# A nanobody against a helical face of an Acidilobales regulator

A valine on one of the target's helices marked the site, at a spot where the binder's loops and framework converged. Threonines and tyrosines lay close by, with charged residues farther along the helix. The target was a putative transcriptional regulator from Acidilobales, and the binder was a nanobody of 121 residues. All structures and outcomes described here were predicted by computation, and none was measured.

Target sequence: MSREGKISKAMARLIKNVTVHTLWIYVLAILARGSTYPYQVKKKIKDTFHFNPPTVTLYTVMYRLEKEGLIRKTENGSYEITEDGKIALKNASDTLKQLSETLDHI

Starting nanobody: DVQLVESGGGLVQPGGSLRLSCAASGFTSSILMEGWFRQAPGKEREFIGAIVVFDGRTFYEVSEKGRFTISRDNSKNTLYLQMNSLRPEDTAVYYCAAAKMKGNDDIEEYWGQGTLVTVSS

Backbone model:
């Protein structure tokens, strides 16, 4: 709390690169927990991952994920993760873990 | 590097209709998606809907279905919001926004200045 807002420029860039610039990971994570309407995904990302994605950006990312077959629209208009999406989410999680562990041991 | 300018706002009677425009200029060739938002006095900004520039697919916030229609004229780089059956609670500043591809995976969001719509009898 007392040191908020004193993040280095490099650290600020890293945070953006692993949140907003990789937003697809967090979309997949929310949808892995259950089918969700697009307008609710933004709130769930903020509540779960503590960053607030820009709205048009979020819809753009979801559109691209659907075109790639990682999510699909249900008959009632919500979105759900596909099996390919679950694989991509797991791979992303494993990749981030491996990078973090490597950084710790050099 | 992208500029968005809304127009078409003004005073309209309840039950009336209004069409807003959002003209995009500058480096527009990689805009992927555009959307409409509004903000009423004392309220948080509210998403209305969006359109995919490439194929025209639209998304609407559930609460606005049936009265508002989003379209785009790609030859003019202009986004439209057709509002019908207007009510006093539709009074707000209306904003357009665009998501543009910057590099391979970077998406940047651009905003217009807003246009005021007042619905009153």
């Amino acid at each position: 709390m007392s040191r908020e807002g004193k993040i280095s420029k490099a650290m600020a860039r890293l945070i953006k690169n692993v949140t907003v610039h990789t937003l697809w990971i967090y979309v997949l994570a929310i949808l892995a927990r259950g089918s969700t309407y697009p307008y609710q995904v933004k709130k769930k990302i903020k509540d779960t991952f503590h960053f607030n994605p820009p709205t048009v950006t979020l819809y753009t990312v979801m559109y691209r994920l659907e075109k790639e077959g990682l999510i699909r629209k249900t008959e009632n208009g919500s979105y759900e993760i596909t099996e390919d999406g679950k694989i991509a989410l797991k791979n992303a999680s494993d990749t981030l873990k491996q990078l973090s562990e490597t950084l710790d041991h050099i | 590097d992208v500029q968005l300018v809304e127009s078409g706002g003004g005073l309209v009677q309840p039950g009336g209709s209004l069409r807003l425009s959002c003209a995009a200029s500058g480096f527009t060739s990689s805009i992927l998606m555009e959307g409409w938002f509004r903000q009423a006095p004392g309220k948080e900004r509210e998403f209305i809907g969006a359109i995919v520039v490439f194929d025209g697919r639209t998304f609407y916030e559930v609460s606005e279905k049936g009265r508002f229609t989003i379209s785009r004229d790609n030859s003019k780089n202009t986004l439209y919001l057709q509002m019908n059956s207007l009510r006093p609670e539709d009074t707000a500043v209306y904003y357009c926004a665009a998501a543009k591809m910057k590099g391979n995976d970077d998406i940047e969001e651009y905003w217009g200045q807003g246009t005021l719509v007042t619905v009153s009898s």

Residues are numbered sequentially along each chain, without an antibody numbering scheme. Each trial made one substitution in the incumbent, the best design up to that point.

## Around the target's V56 and Y59

The first trial changed M to Q at position 33, in CDR1, and predicted engagement with the target faded. The methionine had lain against the target's V56, Y59, T60 and Y63. The variant could not be placed reliably, but a polar amide was plausibly a poor match for these methyl groups and rings.

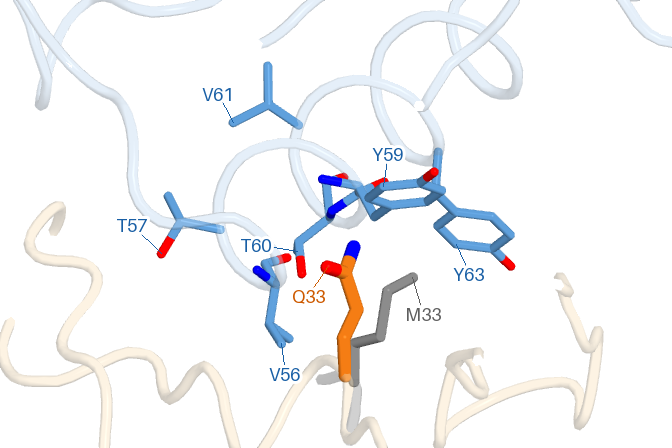
M to Q at position 33, overlaid on the earlier pose, with the old side chain gray, the new one orange and target residues including V56, Y59, T60 and Y63 blue. Here and below, any dashes link polar atoms that lie close in one sampled model; the discussion ignores those that don't recur across predictions.

With E to Y at position 109, in CDR3, the binder was predicted to hold the target far less tightly. The glutamate had touched the target's P54 and V56 and hydrogen-bonded to the backbone of V56 and T57. No dependable structure emerged for the variant. Backbone amides near the start of a helix welcome a carboxylate, a role tyrosine probably could not fill.

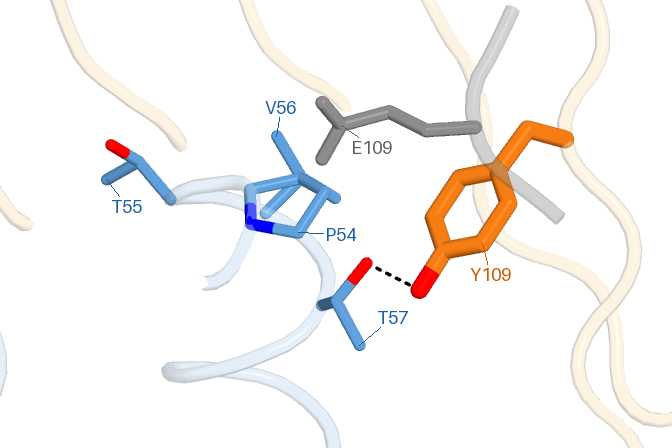
E to Y at position 109, beside target residues P54, T55, V56 and T57.

The variant with A to Y at position 99 was predicted to bind less avidly than the incumbent. This CDR3 alanine had rested on the target's V56. The variant's geometry remained uncertain, though a space suited to a methyl group may have been too tight for a ring.

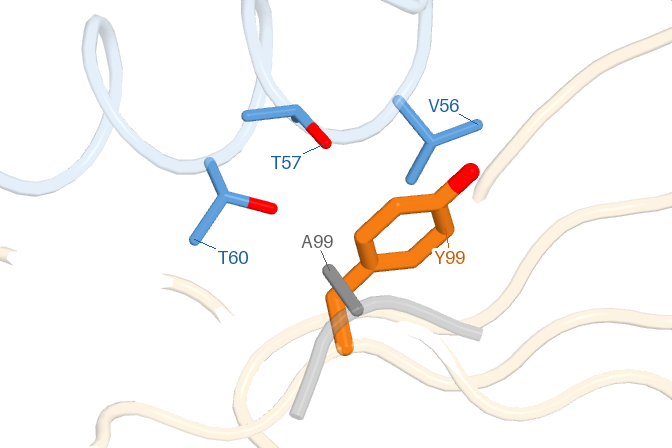
A to Y at position 99, near target residues V56, T57 and T60.

Predicted binding went down with F to L at position 59, in CDR2. The binder's phenylalanine had packed against the target's Y59 and Y63. Leucine gave no trustworthy arrangement, and although also hydrophobic, it perhaps lacked the flat face these tyrosines favored.

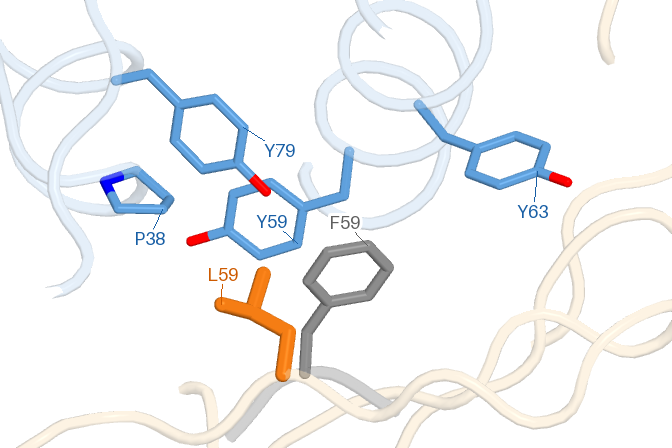
F to L at position 59, with the target's P38, Y59, Y63 and Y79.

The next trial evaluated E to F at position 109, and modelled binding was far weaker than the incumbent's. The complex was again poorly defined. Phenylalanine's side chain cannot accept the backbone hydrogen bonds that glutamate had made, although bulk could also explain why both aromatic replacements fared badly.

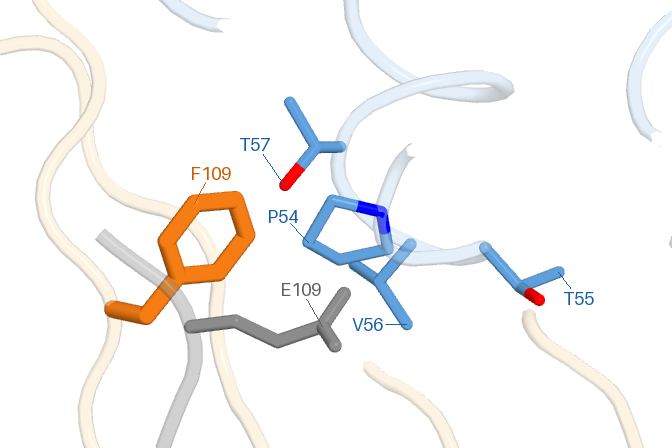
E to F at position 109, alongside the target's P54 through T57.

## The target's R64 and the middle of the helix

With D to Y at position 105, in CDR3, predicted engagement intensified, and the variant became the incumbent. Aspartate had formed a salt bridge with the target's R64. Tyrosine instead lay against the target's W24, V61, R64, L65 and E68, and hydrogen-bonded to E68.

Elsewhere, the binder's A99 met the target's T60 and its M101 met R64. Its hydrogen bonds to the target's Y63 and H21 disappeared, as did its E61 contact with Y39. Covering a broad, partly nonpolar patch apparently outweighed these losses and that of the salt bridge.

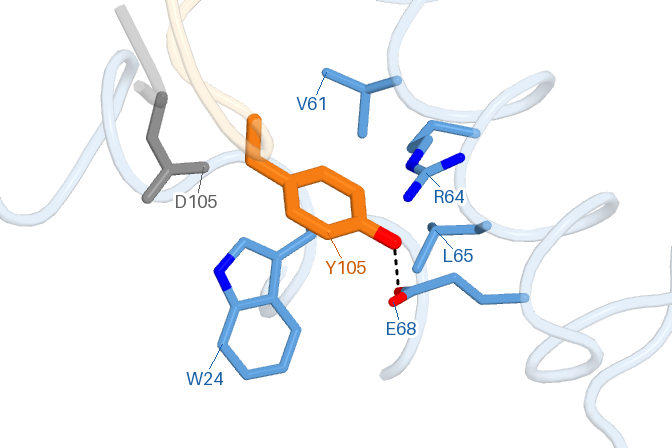
D to Y at position 105, among target residues W24, V61, R64, L65 and E68.

With M to Y at position 33, the binder was expected to bind much less tightly. Methionine had fitted against the target's V56, Y59 and T60, whereas tyrosine yielded no credible placement. Together with the glutamine result, this suggested a need for a side chain both nonpolar and flexible.

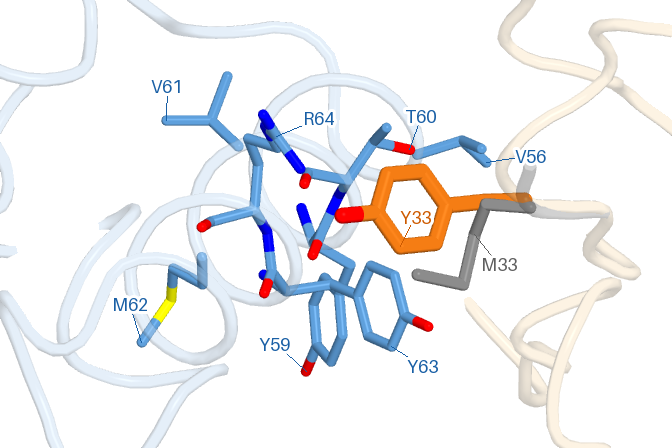
M to Y at position 33, overlaid on the earlier pose near the target's V56, Y59, T60 and Y63.

The variant with L to F at position 32, in CDR1, was expected to bind about as well as the incumbent. The ring kept leucine's contact with the target's T60 and reached Y63. The binder's D55 regained its hydrogen bond to Y63, but its A99 left T60. These changes may have cancelled out, and leucine stayed.

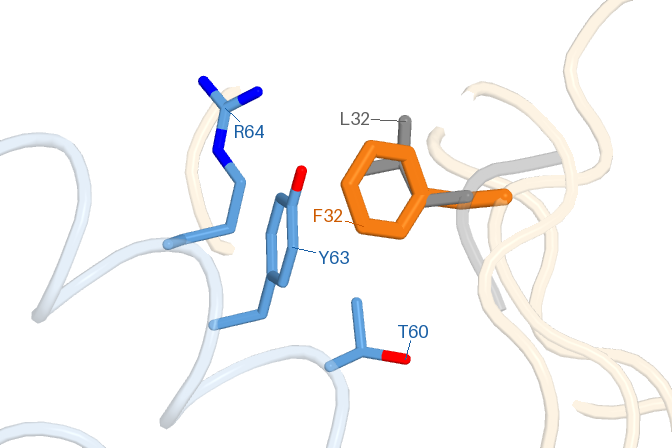
L to F at position 32, with target residues T60, Y63 and R64.

## CDR1 and CDR2 along the helix

Computed binding went up with G to F at position 35, and this CDR1 substitution was carried forward. Glycine had only grazed the target's V56, while phenylalanine packed against both V56 and Y59, probably filling a vacant space. The binder's framework W111 also reached V56, although its M33 lost that contact and its E109 lost the backbone hydrogen bond to T57.

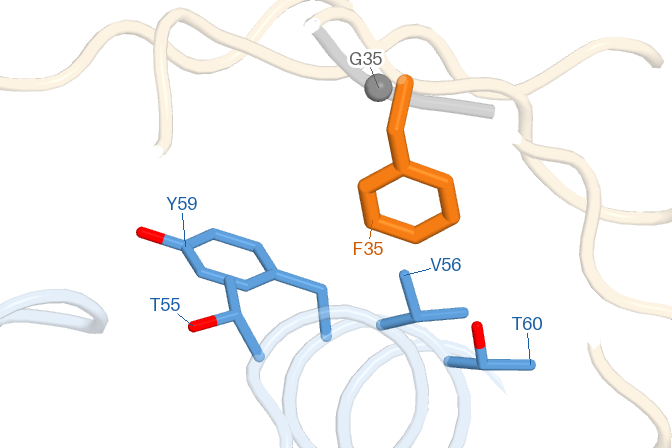
G to F at position 35, facing the target's T55, V56, Y59 and T60.

A trial of F to H at position 59 gave a binder predicted to bind about as strongly as the incumbent, which was retained. Phenylalanine had by then been touching the target's P38 and Y59, and histidine kept only Y59. Given leucine's result in the starting design, a flat ring seemed more important here than hydrophobicity.

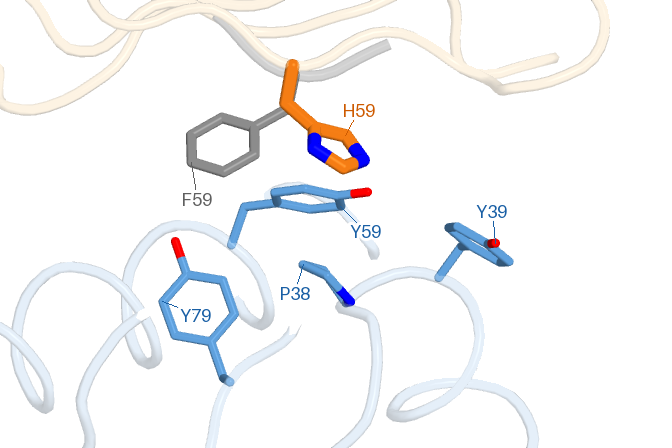
F to H at position 59, near the target's P38, Y39, Y59 and Y79.

After R to Y at position 57, in CDR2, modelled engagement weakened. Arginine's salt bridge with the target's E66 gave way to a hydrogen bond with K73, and the binder's V62 parted from the target's Y39. New contacts from the binder's M33 and E109 apparently did not compensate, suggesting that the charge pair was worth keeping.

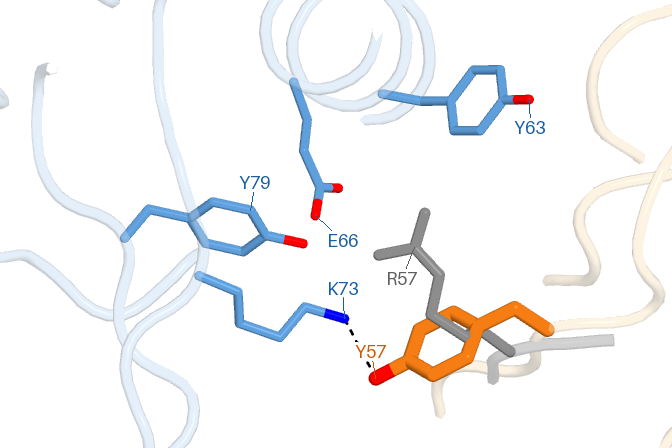
R to Y at position 57, with target residues Y63, E66, K73 and Y79.

With F to L at position 35, the modelled binder appeared to bind far less tightly. The ring had covered the target's V56 and Y59, and leucine produced no reliable complex. Because even glycine had supported a defined interface, leucine's branched shape may have mattered as well as its smaller size.

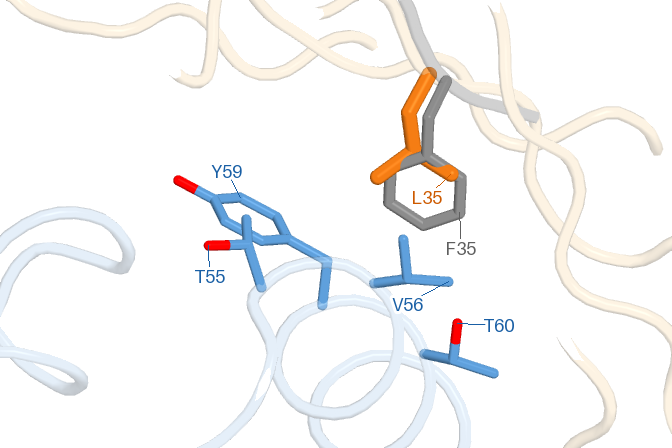
F to L at position 35, beside the target's T55, V56, Y59 and T60.

The variant with F to I at position 54 was predicted to bind about as avidly as the incumbent and was not adopted. Either side chain merely brushed the target's Y63, so this CDR2 position seemed peripheral. A new hydrogen bond from the binder's N104 to the target's R64 brought no evident benefit.

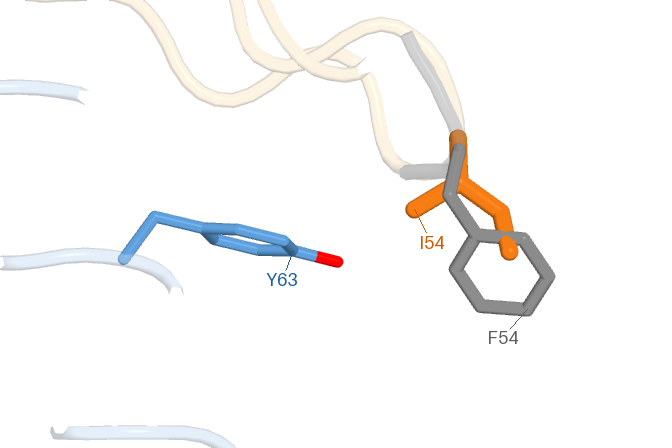
F to I at position 54, with the target's Y63.

When L to F at position 32 was tried again, now with the binder's F35 present, predicted binding fell. Leucine already touched the target's T60 and Y63, and the ring added R64. The binder's M33 and F59 shifted from the target's Y59 to Y63, its F47 left T55, and its E109 gained a backbone hydrogen bond to V56. A previously neutral substitution had become costly, perhaps because rings at both 32 and 35 disturbed the nanobody's seating.

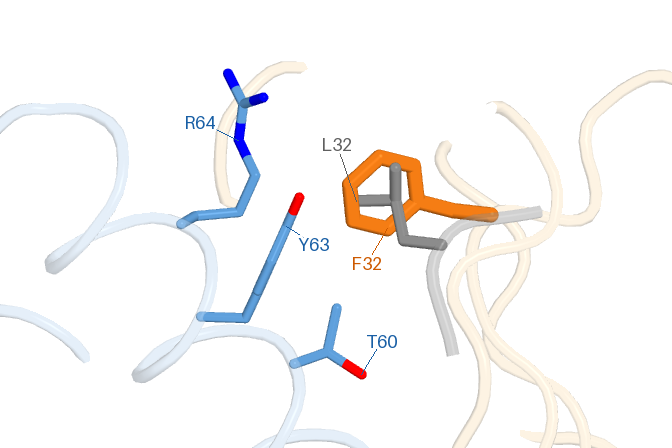
L to F at position 32, next to the target's T60, Y63 and R64.

Evaluating F to Q at position 35 gave far weaker computed binding than the incumbent's. No convincing structure was obtained, but a flexible polar amide was presumably a poor substitute for a ring against the target's V56 and Y59.

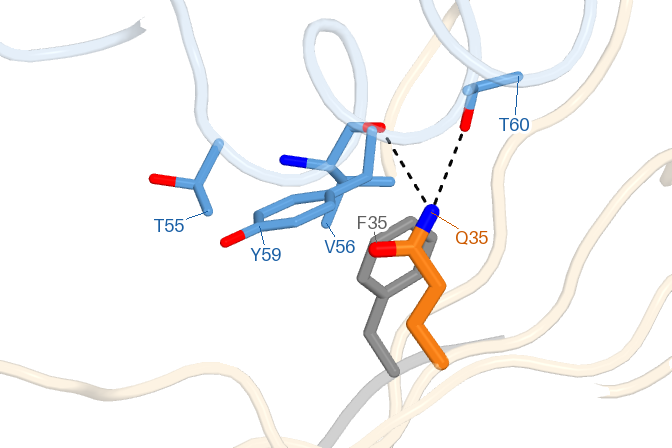
F to Q at position 35, near target residues T55, V56, Y59 and T60.

## The charged edge at the target's E66 and R64

With V to K at position 52, in CDR2, predicted engagement remained steady, and valine was kept. Lysine preserved the contact with the target's Y63 and added a salt bridge to E66. That glutamate already had a partner in the binder's R57, so another may have offered little.

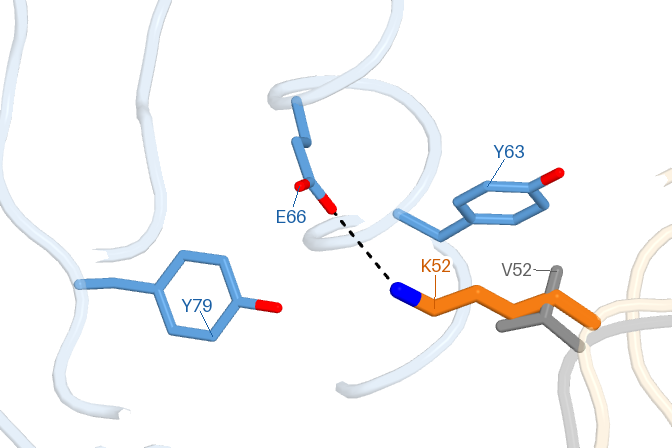
V to K at position 52, with the target's Y63, E66 and Y79.

With M to E at position 101, in CDR3, the binder was predicted to bind more tightly and became the incumbent. Glutamate kept methionine's packing against the target's R64 and added a salt bridge to it. The binder's N104 also hydrogen-bonded to R64, while its Y105 lost touch with V61. The gain plausibly came from giving the arginine an acidic partner, which it had lacked since the substitution at 105.

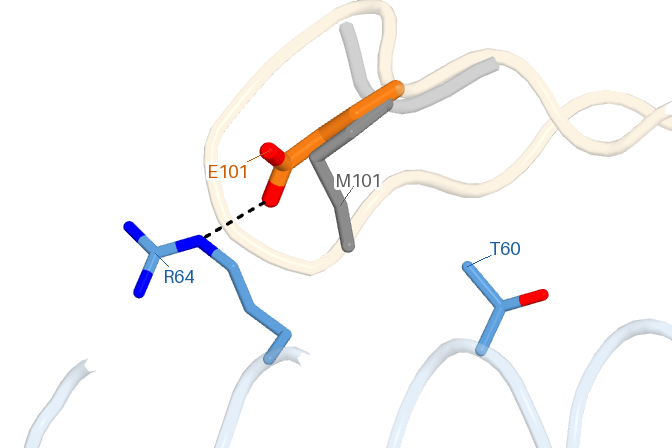
M to E at position 101, beside target residues T60 and R64.

The variant with N to E at position 104, also in CDR3, was expected to bind about as well as the incumbent, so asparagine remained. A hydrogen bond to the target's R64 became a salt bridge. With the binder's E101 already paired there, the extra charge was perhaps redundant.

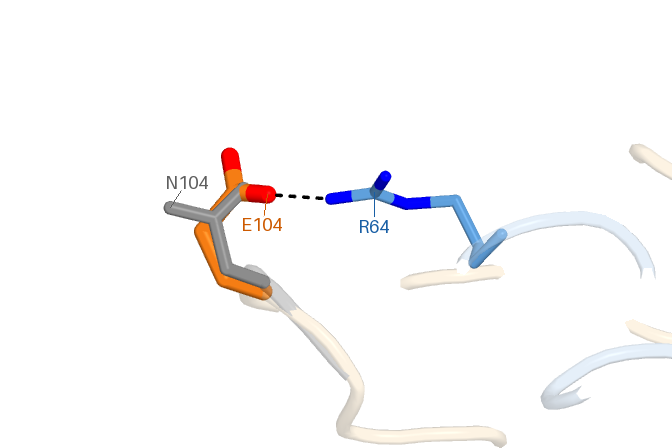
N to E at position 104, with the target's R64.

## The whole interface

The best design carried G to F at position 35, M to E at position 101 and D to Y at position 105. Its interface was modelled with confidence, and it was predicted to bind far better than the starting nanobody.

Final sequence: DVQLVESGGGLVQPGGSLRLSCAASGFTSSILMEFWFRQAPGKEREFIGAIVVFDGRTFYEVSEKGRFTISRDNSKNTLYLQMNSLRPEDTAVYYCAAAKEKGNYDIEEYWGQGTLVTVSS

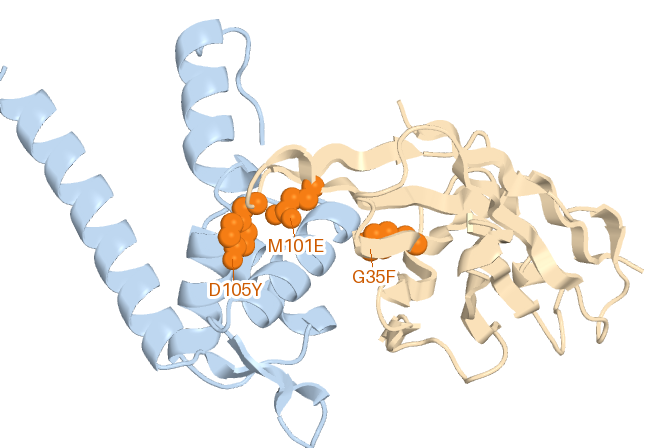
The final complex, with the target pale blue, the binder pale orange and the side chains that differ from the start as orange spheres.

The predictions favored closely fitted nonpolar cover over the target's T55, V56, Y59 and T60. On the binder, this meant phenylalanine at 35, flexible methionine at 33, small alanine at 99, leucine at 32 and a flat ring at 59, supported by the untested F37, F47, I107 and W111. Around that core, they favored glutamate at 109 for hydrogen bonding near the start of the helix, and tyrosine at 105 for the target's W24, L65 and E68 patch. Arginine at 57 suited the target's E66, and glutamate at 101 suited its R64.

The predictions went against the aromatic replacements tried at binder positions 33, 57, 99 and 109, glutamine at 33 or 35, leucine at 35 or 59, and phenylalanine at 32 once 35 held a ring. They rewarded pairing an unpartnered target charge, but showed no gain from a further salt bridge to one already paired.